Reshaping a nanobody against a RelE/ParE family toxin

The target was a Bacteroidota toxin of the RelE/ParE family, from a type II toxin-antitoxin system, and the sequence may cover just one domain. The site was a stretch of strand near its N-terminus and the neighboring helices.

Target sequence: MKRYTVVVSQTAERELSKLPARTVERIINVLKSLEQNPRPVSCRKLKGYKNLWRFRIGDYRVIYSIDDIILLVDVREAGHRKDIYNKL

Starting nanobody: QVQLQESGGGLVQPGGSLRLSCIASGRTDEIHIMGWFRQVPGKERTFVSGITRILGSTYYVNSVKGRFTISRDRAKNTVYLQMNSLKPEDTAVYYCAAYDPSLRLYYWGQGTQVTVSS

Modelled complex:
């Protein structure tokens, strides 16, 4: 079974820095798990976007893309559900 | 716009240890992965180990797992490769690398020689 490399974009990093510390810890744990399975049951593919996926932690959402050829997960956005889709 | 400077190479006996260091400077906030490649003369550079900037996830080629440990000091923009139980087949020039996946661009250091010989 292949292991994905999970990287966090500069935009997502800045967004994570604004979130409560406990929420960031929970997000980081899920991001680490994407290394083994980038499409967990709890994730959803975003309609209307090419190859964007999301998971949620409470009122927060994390959006990422998956490249199965190079085994890369790129975390694109993170933020409150009310704000996250405006950034796309 | 990223400069990488390696240090720590040298000559050791089989079974010995070395610690490589790589200091990054410049626009380091654009670097998402740092790590090490190695090159034997006449062959292409091959991946050895990498570490991601935010998650700190570590990656190793199978031949070095359990012997090499990559780590970082985020405050100093420095990545380390602790190499234990060195074998003659680890002999190579080791290059620090930094990768920006958005540009699909590698930055390289100058290289440091590691020689494992009786």

All structures and binding effects here were computed, and none was tested by experiment. Residues are numbered sequentially along each chain, without an antibody numbering scheme. Mutations always belong to the nanobody, and each step was compared with the current lead, initially the starting design.

The first step combined L55K and Y59F in CDR2. Leu55 lay against the toxin's Val6, Val8, Ile28 and Leu31, while Tyr59 rested on its Arg3 and Thr5 and hydrogen-bonded to Glu35 and the Tyr4 backbone. The calculation strongly disfavored the pair and found no reliable pose. A charge among hydrocarbons or the missing tyrosine hydroxyl could have been responsible.

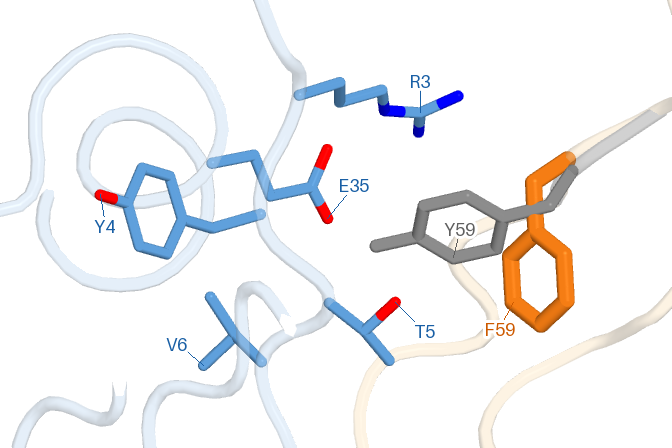
Y59F overlaid on the earlier pose near target Arg3, Thr5 and Glu35, with the old side chain gray, the new one orange and target residues blue. In every panel, a dashed line is a polar contact in that particular model; the discussion ignores those that don't recur across predictions.

Next came D29Q, L55Y, T58D and Y59H. Besides the same two CDR2 residues, these replaced Asp29, which hydrogen-bonded to target Gln10, and Thr58, whose backbone bonded to target Arg3. This was a far poorer predicted binder. Its placement was uncertain, and blame could not be divided among the mutations.

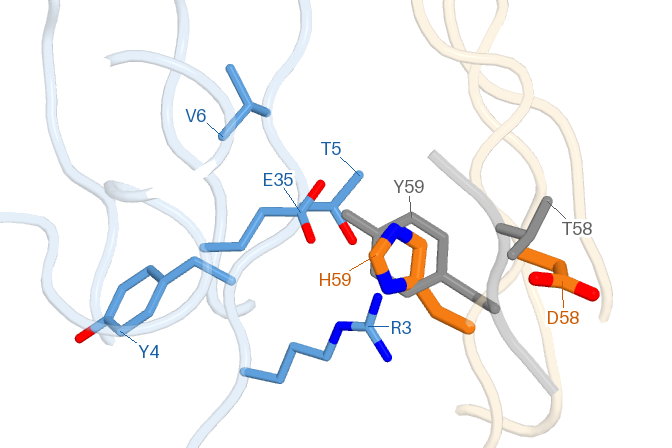
Y59H and T58D beside target Arg3, Tyr4, Thr5 and Glu35.

D29T, alone, altered the CDR1 partner of target Gln10. Predicted binding was essentially unchanged, so the lead stayed. Threonine only grazed Gln10, while the nanobody's Ile33 gained contact with target Thr5. The aspartate's hydrogen bond seemed dispensable.

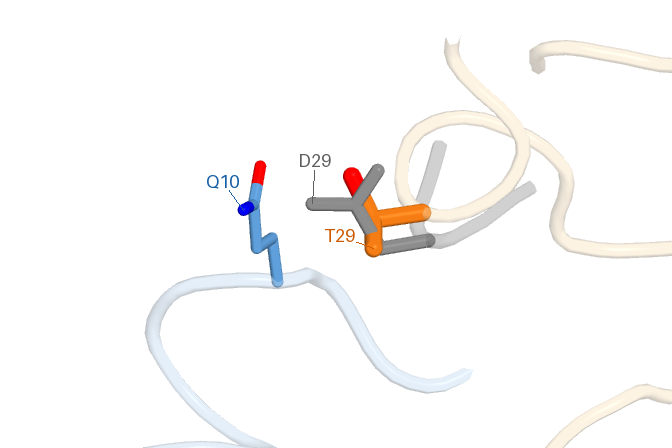
D29T next to target Gln10.

The following step paired E30I with I54F. Glu30 had brushed target Gln10, and Ile54 sat against target Val8 and Glu13. The result was a better predicted binder and became the current lead. Phe54 kept those contacts and also reached the toxin's Leu16 and Ile28, whereas Ile30 made no lasting contact and Asp29 lost its hydrogen bond. The ring's wider hydrophobic coverage was the likelier cause, though it was not tested separately.

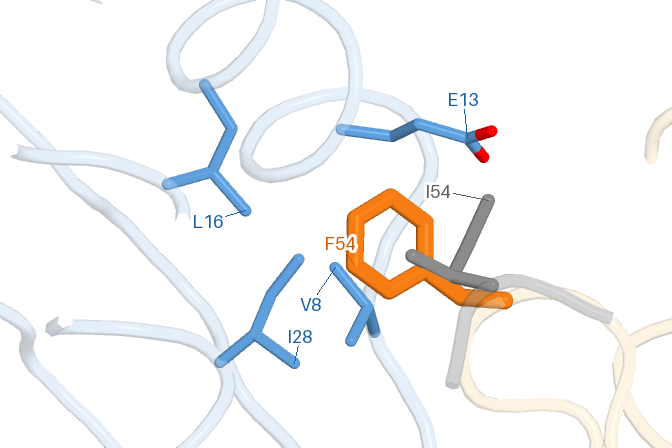
I54F among target Val8, Glu13, Leu16 and Ile28.

H32Y, L55F, T58Q and Y59F followed. His32 touched the toxin's Val7 and Ser9 and bonded to its Val8 backbone, and Leu55 now met its Val6, Ile28, Leu31 and Lys32. Thr58 and Tyr59 held the Arg3 end of the site. The set was computed to be very unfavorable, with no convincing pose. Larger rings may have crowded the interface, but no single mutation could be blamed.

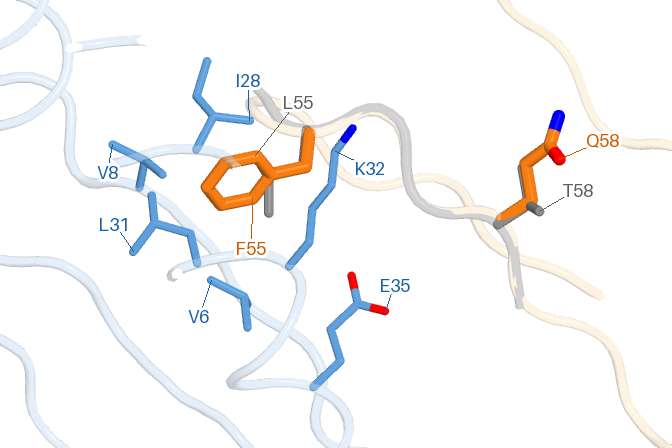
L55F and T58Q overlaid on the earlier pose near target Val6, Ile28, Leu31 and Lys32.

L55E changed only the leucine nestled among target Val6, Ile28, Leu31 and Lys32. It was heavily disfavored by the calculation, which could no longer place the nanobody reliably. Burying a carboxylate costs it its water, and the nearby lysine apparently could not compensate in this largely nonpolar patch.

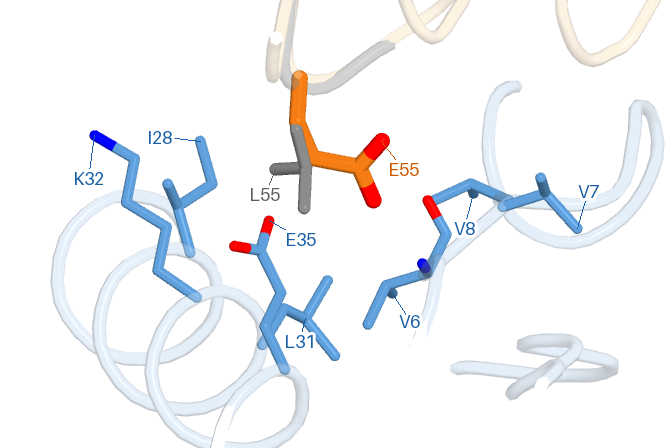
L55E overlaid on the earlier pose near target Val6, Ile28, Leu31 and Lys32.

In CDR3, P101V replaced a proline resting on target Val7. The calculation favored it, and it was carried forward. Valine touched both Val7 and Leu72 of the toxin, although the nanobody's His32 lost its Val8 bond and Ser9 contact. The branched side chain probably fitted these two hydrophobic strand residues better, and removing proline may also have relaxed the loop.

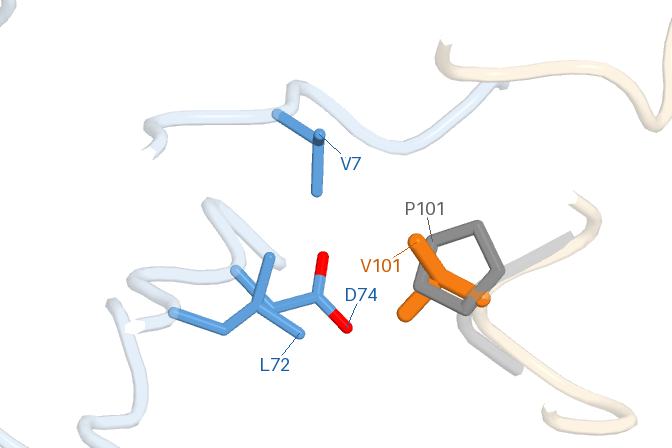
P101V beside target Val7, Leu72 and Asp74.

D29S and H32N came together in CDR1, where Asp29 was barely reaching target Gln10 and His32 lay on target Val7. The pair was computed to be favorable and joined the lead. Ser29 hydrogen-bonded to Gln10, Asn32 stayed on Val7, and Leu55 regained contact with target Lys32, while a salt bridge from the nanobody's Arg104 to target Asp67 disappeared. Smaller polar residues may have seated the loop better, though their contributions were not separated.

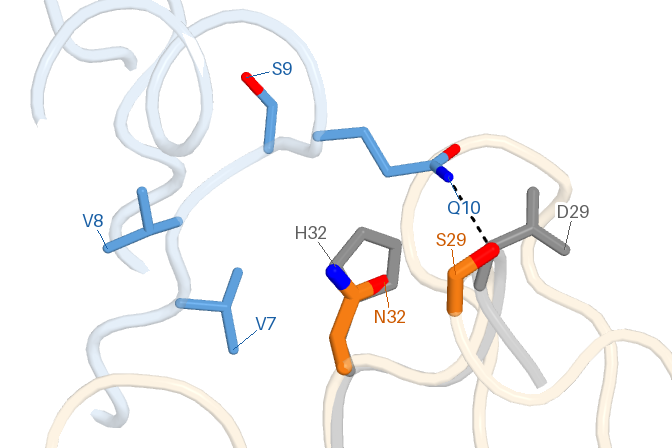
H32N and D29S along target Val7, Val8, Ser9 and Gln10.

Another step introduced S29E, L55P, T58Y and Y59R. It involved the partner of target Gln10, the leucine against target Val6, Leu31 and Lys32, and both residues contacting target Arg3. A much poorer predicted binder resulted, without a trustworthy pose. Proline could have distorted CDR2, and Arg59 might have been repelled by Arg3.

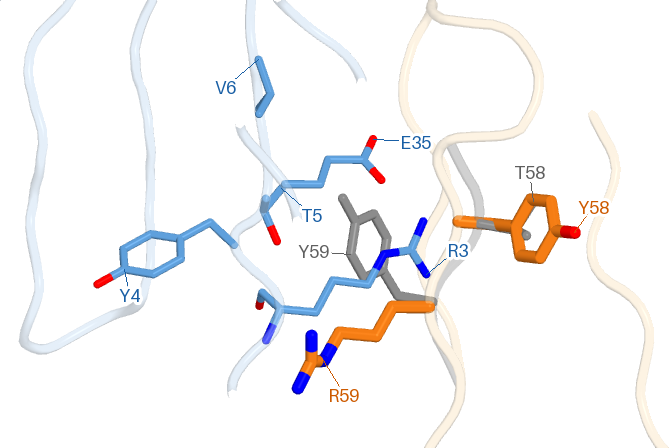
Y59R and T58Y overlaid on the earlier pose near target Arg3, Thr5 and Glu35.

S57A removed the CDR2 hydroxyl that hydrogen-bonded to target Glu35. The calculation disfavored it. Alanine only skimmed the toxin's Arg3 and Glu35, and Ile33 and Leu55 lost touch with target Thr5 and Lys32, respectively. The serine's bond probably helped hold the surrounding interface in place.

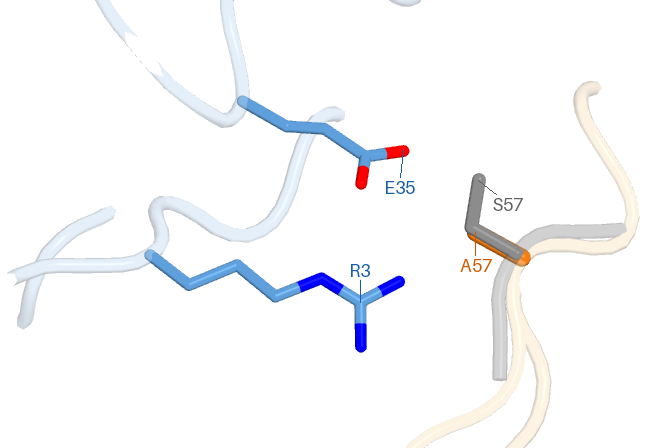
S57A near target Arg3 and Glu35.

L105R changed a CDR3 leucine that had no persistent contact with the toxin. It was computed to be about neutral and was not kept. Arginine made no steady contact either, as expected for a position outside the interface.

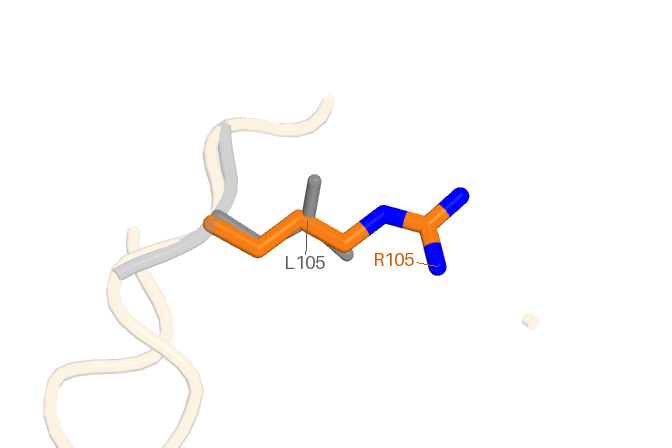
L105R, with no target residue close enough to draw.

Then came I30F and F54G. Ile30 lightly touched target Gln10, while Phe54 covered target Val8, Glu13, Leu16 and Ile28. The combination was computed to be highly unfavorable, and no dependable pose emerged. Glycine has no side chain to cover that patch, which was the more plausible explanation, though Phe30 may have contributed.

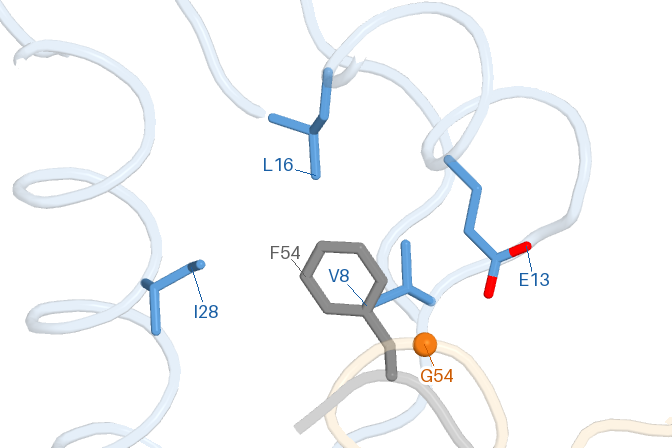
F54G beside target Val8, Glu13, Leu16 and Ile28.

S57R and Y59L replaced the serine bonded to target Glu35 and the tyrosine spanning target Arg3, Tyr4 and Thr5. The variant was a far poorer predicted binder. Arg57 formed a salt bridge with Glu35 but also pressed against the like-charged Arg3. Leu59 scarcely reached Thr5, Thr58 lost its backbone bond, and Ile33 and Leu55 each shed a contact. The new salt bridge apparently could not offset the repulsion and lost contacts.

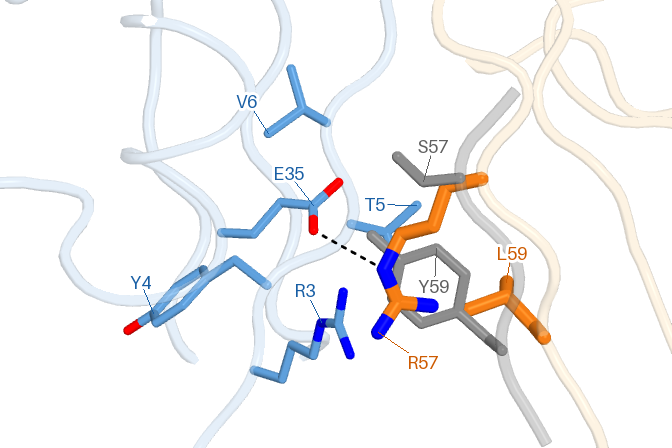
Y59L and S57R near target Arg3, Tyr4, Thr5 and Glu35.

M34T, F54Y, S102A and L103R were tried together. Of the old residues, only Phe54 steadily touched the toxin, at Val8, Glu13, Leu16 and Ile28. The calculation favored the set, and all four entered the current lead. Tyr54 kept the same partners, the other three stayed off the target, and Leu55 picked up target Ile28 again. The contacts did not clearly explain the gain or single out a mutation.

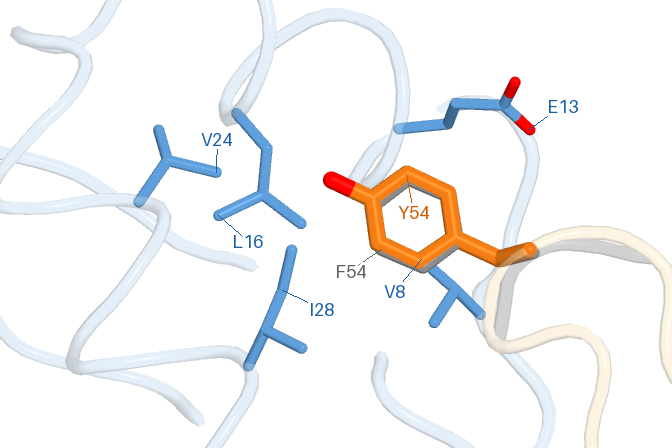
F54Y among target Val8, Glu13, Leu16, Val24 and Ile28.

S29R and Y54K exchanged the serine bonded to target Gln10 and the ring over target Val8, Glu13, Leu16 and Ile28 for positive residues. The pair was sharply disfavored by the calculation, leaving the pose unresolved. Lysine might have paired with Glu13, but probably suited the hydrophobic neighbors poorly. Arg29's share was unknown.

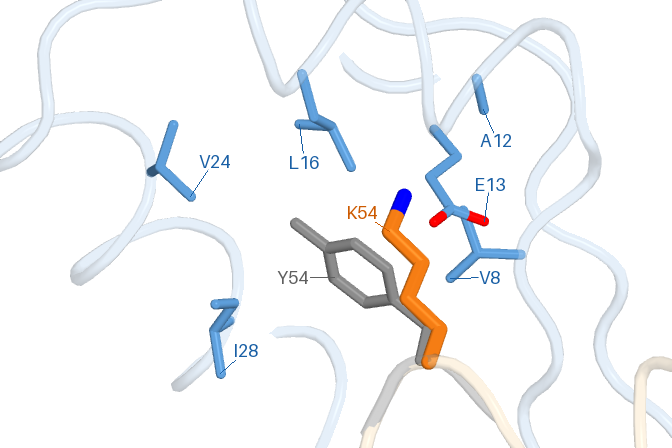
Y54K overlaid on the earlier pose near target Val8, Glu13, Leu16 and Ile28.

S29G, I30V, T58N and V101L were also combined. Ser29 and, faintly, Ile30 met target Gln10, Thr58 bonded to target Arg3, and Val101 lay on target Val7 and Leu72. This gave a much poorer predicted binder. Gly29 and Asn58 bonded to those partners through their backbones, and Val30 still grazed Gln10, but Leu101 left Val7 for the toxin's Leu72 and Asp74. That shift may have hurt, though the contacts hardly explained so large a drop.

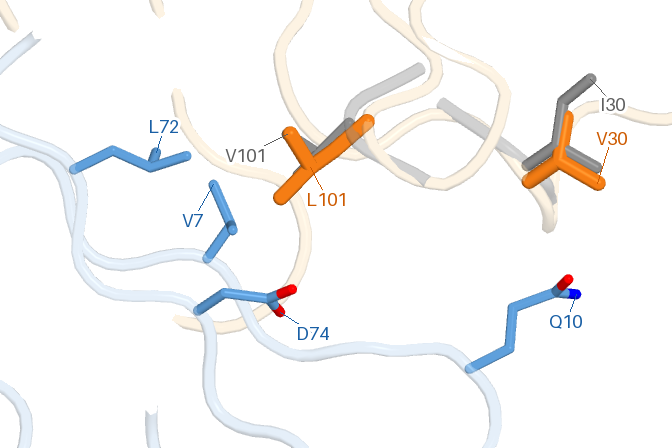
V101L and I30V with target Val7, Gln10, Leu72 and Asp74.

Y59S and V101I replaced the tyrosine engaging target Arg3, Tyr4, Thr5 and Glu35 and the valine on target Val7 and Leu72. They were computed to be strongly unfavorable. Ile101 preserved both contacts, but Ser59 managed only a faint touch on Arg3, and Ile33 slipped off target Thr5. Losing the tyrosine was therefore the likelier cause.

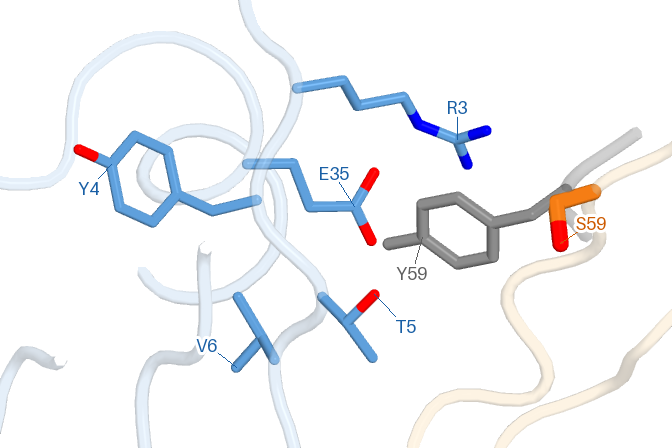
Y59S near target Arg3, Tyr4, Thr5 and Glu35.

The best design was the lead established by the step containing F54Y. It carried D29S, E30I, H32N, M34T, I54Y, P101V, S102A and L103R, and was a far better predicted binder than the start, with a confidently modeled interface.

Final nanobody: QVQLQESGGGLVQPGGSLRLSCIASGRTSIINITGWFRQVPGKERTFVSGITRYLGSTYYVNSVKGRFTISRDRAKNTVYLQMNSLKPEDTAVYYCAAYDVARRLYYWGQGTQVTVSS

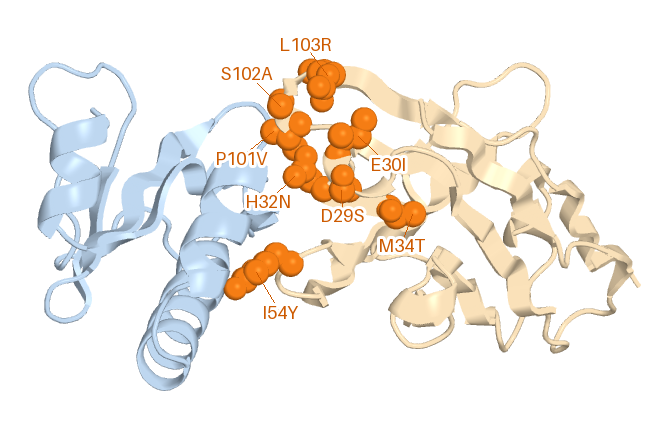
The final complex, with the target pale blue, the nanobody pale orange and side chains that differ from the start as orange spheres.

Overall, the predictions favored a hydrophobic center in CDR2, with an aromatic residue at 54 over the toxin's Val8, Leu16 and Ile28, and Leu55 against its Val6, Ile28 and Leu31. Beside that center, they favored Ser57 bonding to target Glu35 and Tyr59 spanning target Arg3 to Thr5, while Thr58 and Arg53 held target Arg3 and Glu13, respectively. Valine at 101 suited target Val7 and Leu72, and small polar residues at 29 and 32 suited the stretch from target Val7 to Gln10.

The calculations argued against a charge at 55 and against removing the hydroxyl at 57. Variants with glycine or lysine at 54, or any tested replacement for Tyr59, also fared badly, although those always came with other mutations.